Researcher: We are working on DUF3224 domain-containing protein, from Actinomycetota; the chain we have may be one domain of it. Target sequence: MPSLAKSSFTIDNRDNTPVEWNGGPMTRARWTKTFTGELTGTSVVELILLGPDGDGPAIYLGVERFDCELAGRKGGFLLIHSASMLGEAHEASWTIVPGSGTGELAGLSGRGEITPEHDLILHYDLEE
The binder is a nanobody, numbered straight along the chain rather than by an antibody scheme. Starting design: EVQLVESGGGLVQAGGSLRLSCVASGITSGLLAMAWYRQPPGNERDWVATIRGTKLYYADSVKGRFTVSRDNAKNTLYLQMNSLEPEDTATYYCWDFFEQIWGQGTLVTVSS

Modelled complex:
């Protein structure tokens, strides 16, 4: 059964740069975060924020690199963010990239979600 | 610091109207993709309305009664709620897609 880790975070810096894109407004962004709770540490996320273009969706893509301690294990991993918004539904996923775990987090896999209270919940497996 | 703060909730009789505000601070996205949600007591958070660019979307339960608008000069998203019904009772939240943040909510109570 996957393990669960709940952590609060702050976004310590938002470095947003508008870029030219022939498909609507586009922002390249780099955010840094600090986590407390069952995951402690920091992360940096590189983002592409796109749209809307006319009737098209709003799109959020990112790769986030963690340097952390998770359940007493020190290491790092990558989390891919993928979200889009149209009307009622938005599609969103946060995926721990298989093979990205380092140190004591080697073999980490799973997914994440953000709660309305601004917490990160990881649903993860750690295999050797 | 990026923050969304809702206000304008309160007690209102059925058939009445309220206007909710969501004031954004620290937002650089221009309020281009935002939504209103509501959480009735003891229930999950339900989608109410979305503004994306110039497009407006509404849940079937609020169509014709609720209107979303924004004022970029004031960094504020609005929800105009008319013909309120007791089933509209909920805590109302705004959400920004690009910043991936929620407000803390404002309570609306519709009495019969």
How does it sit?

Modeller: Every verdict here is a prediction model's reading of the interface, and so is every structure; nothing has been measured at the bench. In the model, CDR3 does much of the work. Binder F97 lies against the target's A58, I59, Y60, A83, S84 and M85, while F98 covers L49, L50, G51 and A58. Beside them, E99 forms a salt bridge with target R14. CDR2 reaches the target's loops: R52 packs on P52, P57 and L86 and hydrogen-bonds to the backbone of D55, G56 and L86, and K55 pairs with the acidic D55. In CDR1, L32 rests on target P52.

Researcher: The first round joins R52W in CDR2 to F98I in CDR3. What happens?

Modeller: The pair is predicted to bind more weakly, so the starting design remains the current lead. W52 still covers much of the same loop surface, but of the arginine's hydrogen bonds only the one to the backbone of G56 survives. I98 keeps just P52, losing L49, L50, G51 and A58. A likely reason is that isoleucine lacks the flat ring that covered that patch. The whole pose also shifts, so the two effects can't be separated.

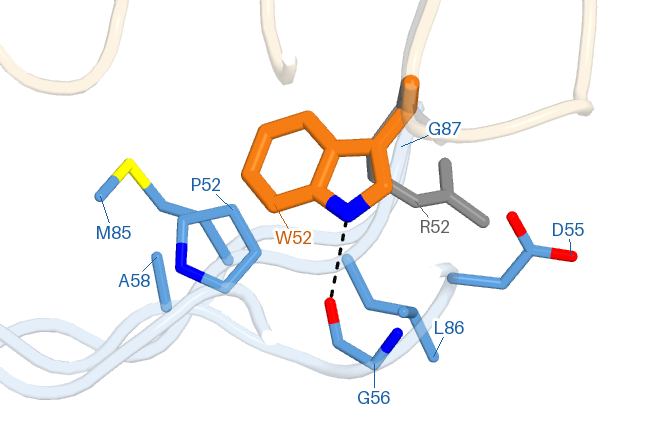
R52W in close-up, with the old side chain gray, the new one orange and the target's P52, D55, G56, A58, M85, L86 and G87 blue; the old binder is laid onto the new pose. These views use one predicted model apiece and draw its polar contacts as dashes; the text counts only contacts that most of the models share.

Researcher: The same positions come up again, now as R52N with F98Y.

Modeller: This version is predicted to bind more tightly than the start and becomes the current lead. N52 makes fewer contacts than R52 did: it packs on target P52 and L86 and hydrogen-bonds to the backbone of M85. Y98 stays on L49 and A58, and its side chain now hydrogen-bonds to the backbone of L50 and G51. Perhaps tyrosine helps by pairing an aromatic ring with a polar group, though the two mutations came together and neither can claim the gain.

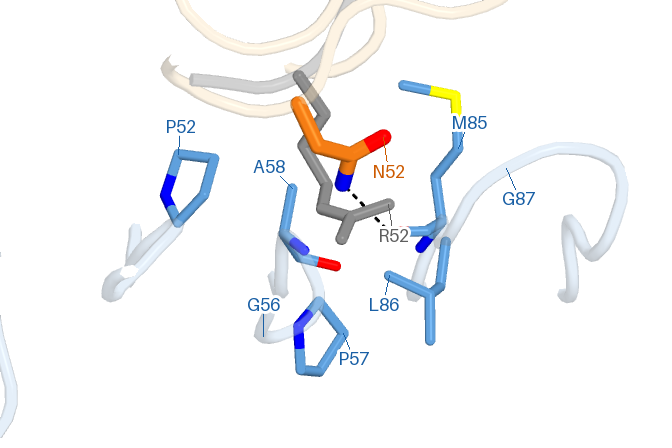
R52N in close-up, beside the target's P52, G56, P57, A58, M85, L86 and G87.

Researcher: Next are K55D in CDR2 and Y98S in CDR3.

Modeller: Much weaker binding is predicted, and the mutations are dropped. Position 55 now sets an aspartate against the target's own D55, where a lysine had been. At 98, the serine only grazes W31, L49 and Y60, and the tyrosine's backbone hydrogen bonds are gone. The probable causes are repulsion between like charges and a side chain too small to replace the ring, in proportions this round can't settle.

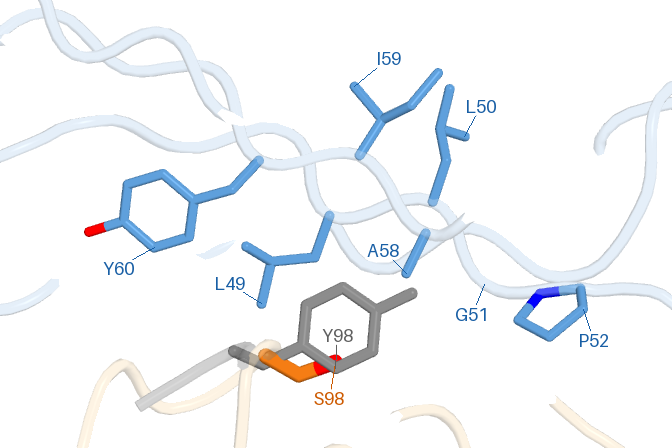
Y98S in close-up, with the target's L49, L50, G51, P52, A58, I59 and Y60.

Researcher: What if position 55 takes a ring instead, K55F, alongside I51L?

Modeller: No real change is predicted, so the current lead stands. K55 was only lightly touching target D55; F55 packs on G54 and D55. I51 had a faint contact with M85, and L51 has no lasting one. Binder L32 also lets go of target P52. Gains and losses may roughly cancel, but the contacts don't prove it.

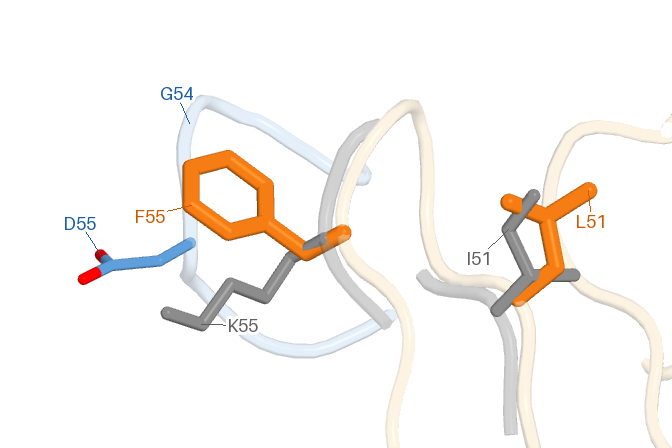
K55F and I51L in close-up, near the target's G54 and D55.

Researcher: The following round pairs N52Y with F97R, at the centre of CDR3.

Modeller: Predicted binding falls a long way, and the lead is unchanged. Y52 actually gains contacts, packing on P52, M85, L86 and G87 with hydrogen bonds to the backbone of G56, A58 and M85. R97, however, keeps only M85 out of the broad surface F97 covered. The pose moves too, and W95 loses its packing on H90. The likeliest reading is that a charged arginine suits this largely nonpolar patch badly, whatever Y52 adds.

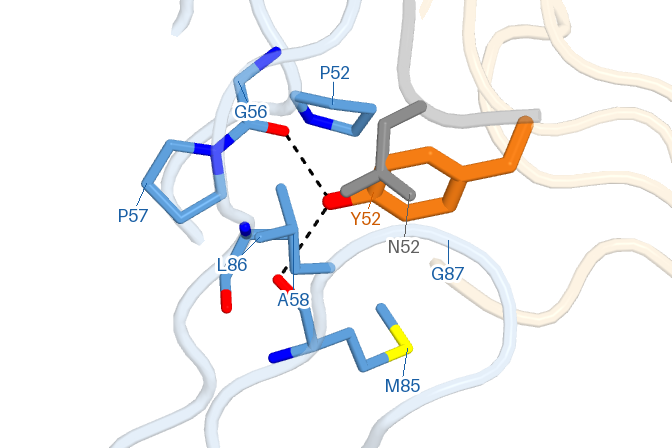
N52Y in close-up, around the target's P52, G56, P57, A58, M85, L86 and G87.

Researcher: Now two CDR3 side chains shrink together: F97G and I101S.

Modeller: The prediction is far weaker binding, and both are set aside. In the lead, F97 spans A58, I59, Y60, A83, S84, M85 and H90, and I101 packs on H118. For the variant, the model can't settle on a reliable placement, so there are no new contacts to interpret. Losing two nonpolar side chains, one of them large, is a plausible cause, but the round doesn't say which matters more.

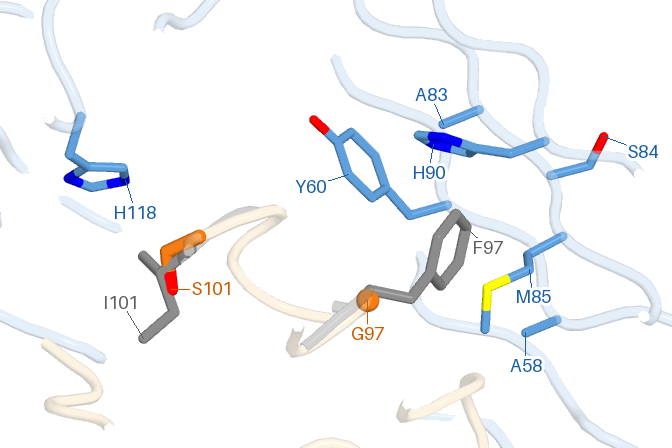
F97G and I101S in close-up, laid onto the earlier design's pose, with the target's A58, Y60, A83, S84, M85, H90 and H118.

Researcher: Does the hydroxyl at 98 matter? This round has Y98F, with Y57T in CDR2.

Modeller: The pair is predicted to bind about as well as the current lead, which is kept. F98 loses the hydrogen bonds to the backbone of L50 and G51 but packs on L49, L50, G51 and A58. T57 holds G87 and gives up L86. It seems the ring's packing can largely make up for the missing hydroxyl, unless T57 is hiding a small cost.

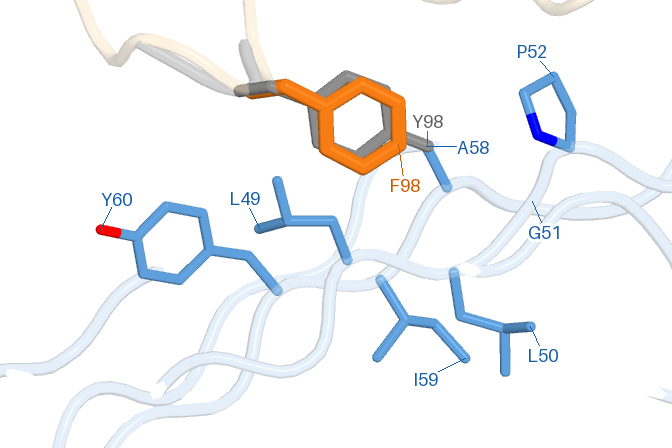
Y98F in close-up, against the target's L49, L50, G51, P52, A58, I59 and Y60.

Researcher: Then L32A in CDR1 goes in with G53Y in CDR2.

Modeller: Predicted binding stays level, so neither is carried forward. A32 loses the leucine's packing on target P52, while Y53, replacing a glycine that hardly reached the target, packs on P25 and P52. One nonpolar contact with P52 may simply stand in for another.

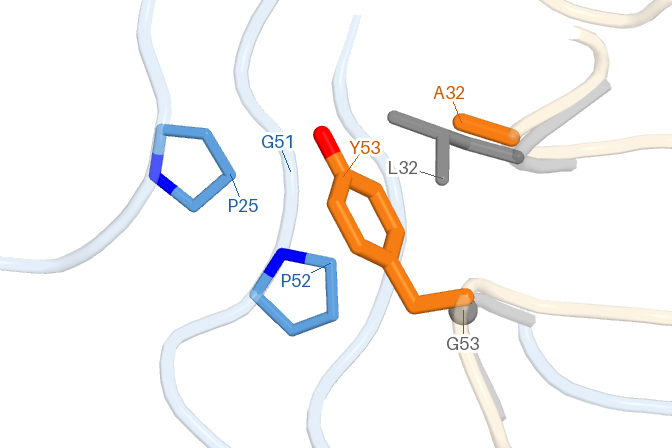
G53Y and L32A in close-up, near the target's P25, G51 and P52.

Researcher: Position 32 returns as L32F, together with E99F, which removes the acid facing R14.

Modeller: Again the prediction is roughly even, and the lead holds. E99 had a salt bridge with R14 and packed on W31. F99 packs on I11, R14 and W31, and its backbone hydrogen-bonds to H118. F32 finds no stable contact, and Y98 loses its hold on A58 and the backbone of G51. The added packing by F99 may offset the lost charge pair.

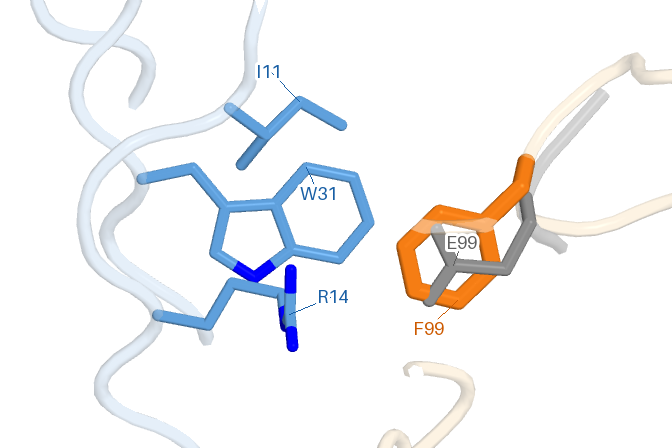
E99F in close-up, with the target's I11, R14 and W31.

Researcher: And a larger ring at 97? The round is F97W with Y57I.

Modeller: Binding is predicted to be much weaker, so the lead keeps F97. W97 still touches A58, I59, Y60 and M85 but misses A83, S84 and H90. Nearby, W95 also loses H90, and T50 loses its hydrogen bond to the backbone of G87. I57 keeps its packing on G87. Tryptophan's bulk may be too much for the space phenylalanine fills, though Y57I can't be cleared of blame.

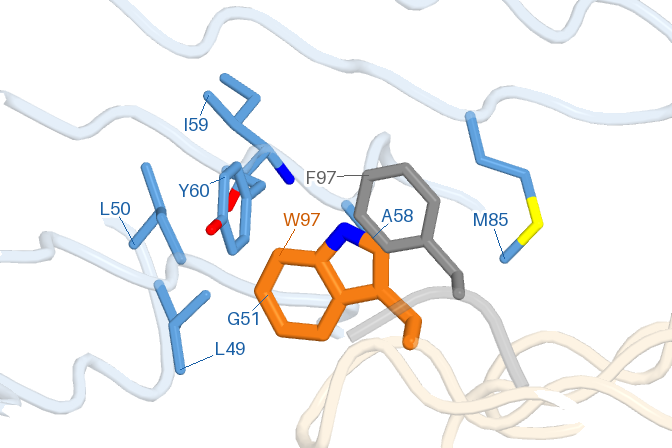
F97W in close-up, beside the target's L49, L50, G51, A58, I59, Y60 and M85.

Researcher: L32F comes back, this time with N52D.

Modeller: Little difference is predicted, and the current lead stays. D52 still packs on target P52 but loses L86 and the hydrogen bond to the backbone of M85. F32 again has no lasting contact, whereas its neighbour L31 picks up P25 and L49. Those new nonpolar contacts may compensate for what position 52 loses.

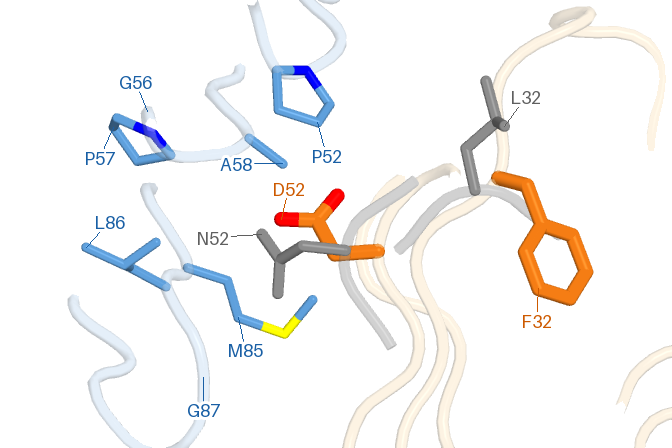
N52D and L32F in close-up, around the target's P52, G56, P57, A58, M85, L86 and G87.

Researcher: Next, N52G and Y98S trim both loops at once.

Modeller: This is predicted to bind far more weakly and is rejected. G52 has only a trace of contact with target G54, in place of asparagine's packing and hydrogen bond. S98 once more merely brushes W31, L49 and Y60. Too little side chain is left to cover the surface, it appears, but the blame can't be divided.

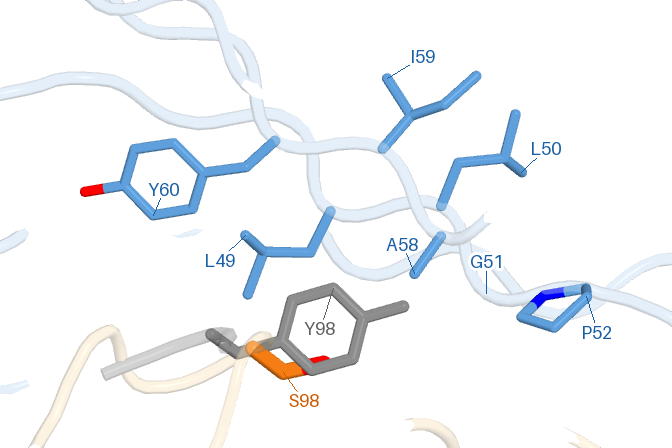
Y98S in close-up, now paired with N52G, showing the target's L49, L50, G51, P52, A58, I59 and Y60.

Researcher: CDR1 gets a round to itself: L31V with L32F.

Modeller: Tighter binding is predicted, and both mutations enter the current lead. L31 had no steady contact; V31 packs on P25, L49 and G51. F32 only skims target P52, where L32 had packed. Elsewhere, K55 packs on D55 again, and the backbones of S29 and E99 hydrogen-bond to T27 and H118. Valine's nonpolar contact is the likelier help, since L32F sat in two earlier pairs without a gain, but L31V was never tried alone.

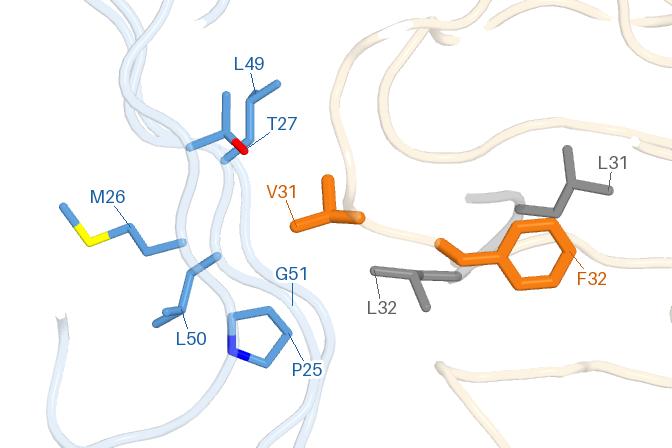
L31V and L32F in close-up, the old binder laid onto the new pose, with the target's P25, M26, T27, L49, L50 and G51.

Researcher: On that new lead, Y98F is tried again, with T50S.

Modeller: It comes out about equal in the prediction, so the lead doesn't move. S50 keeps the packing on G87 and the hydrogen bond to its backbone, losing only M85. F98 packs on L49, L50, G51 and A58 without tyrosine's hydrogen bonds. As before, the aromatic ring probably does most of the work at 98.

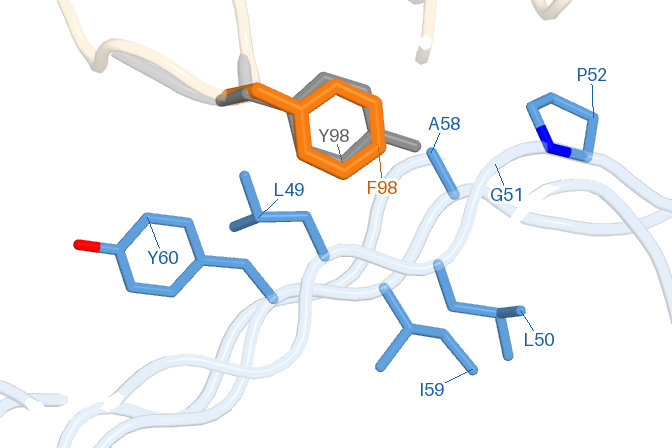
Y98F in close-up, now paired with T50S, facing the target's L49, L50, G51, P52, A58, I59 and Y60.

Researcher: Y57T also returns, beside Q100E in CDR3.

Modeller: The pair is predicted to bind more tightly and becomes the current lead. T57 packs on G87, just as Y57 did. Q100 packed on Y60 and W94; E100 keeps both and adds hydrogen bonds to Y60 and H90. The acid's charge may suit these polar partners better than a neutral amide, which makes Q100E the likelier contributor, though not a proven one.

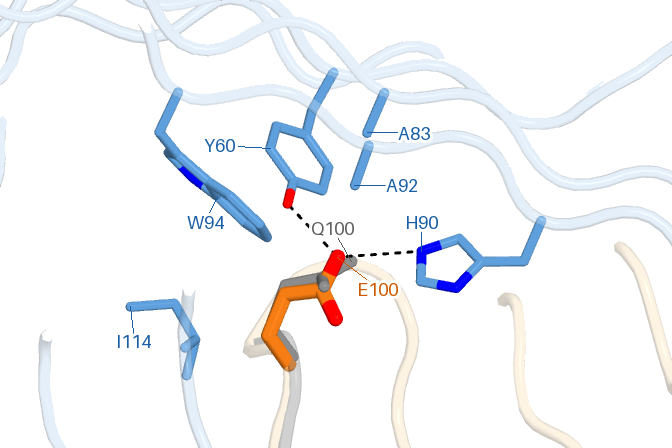
Q100E in close-up, near the target's Y60, A83, H90, A92, W94 and I114.

Researcher: What about F97Y, the gentlest change yet at that position, with N52G?

Modeller: Predicted binding drops sharply, and the lead is retained. N52 had packed on target P52 and hydrogen-bonded to the backbone of G56 and M85; F97 had its full nonpolar patch. The model offers no trustworthy placement for the variant, so its contacts can't explain the fall. An added hydroxyl might sit poorly in that patch, but N52G could share the fault.

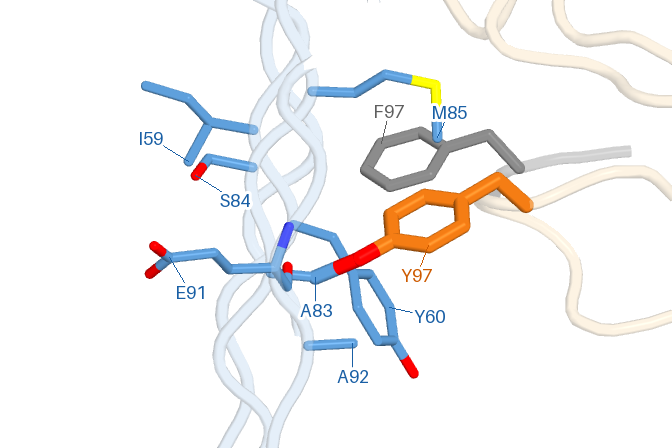
F97Y in close-up, with the target's I59, Y60, A83, S84, M85, E91 and A92.

Researcher: So which design comes out best?

Modeller: The lead from the Y57T and Q100E round, predicted to bind far more tightly than the start. It carries V31, F32, N52, T57, Y98 and E100. Final design: EVQLVESGGGLVQAGGSLRLSCVASGITSGVFAMAWYRQPPGNERDWVATINGTKLTYADSVKGRFTVSRDNAKNTLYLQMNSLEPEDTATYYCWDFYEEIWGQGTLVTVSS

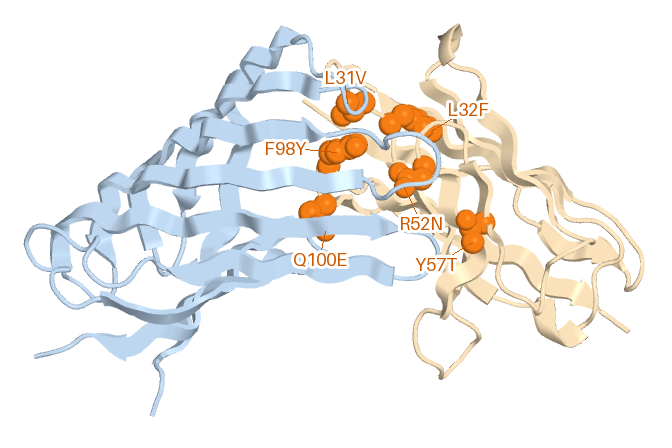
The whole final complex, target pale blue and binder pale orange, with side chains that differ from the start as orange spheres.

Researcher: What does this target want from a binder, then?

Modeller: The predictions favor a phenylalanine at 97, set against A58, I59, Y60, A83, S84, M85 and H90. Arginine, glycine, tryptophan and tyrosine there all appear in much weaker pairs, though never alone. Position 98 wants an aromatic ring over L49 and L50: tyrosine and phenylalanine both serve, while serine and isoleucine appear only in losing pairs.

At 100, an acid that can reach Y60 and H90 looks useful, and at 31 a small nonpolar side chain near P25 and L49; both lessons rest on paired mutations. At 52, asparagine works and aspartate is tolerated, but glycine appears only in poor company. Position 55 accepts lysine or phenylalanine; avoid an acid facing D55. Position 99 can be glutamate, pairing with R14, or phenylalanine. Positions 32, 50 and 57 look more forgiving: threonine is enough at 57, and serine is tolerated at 50.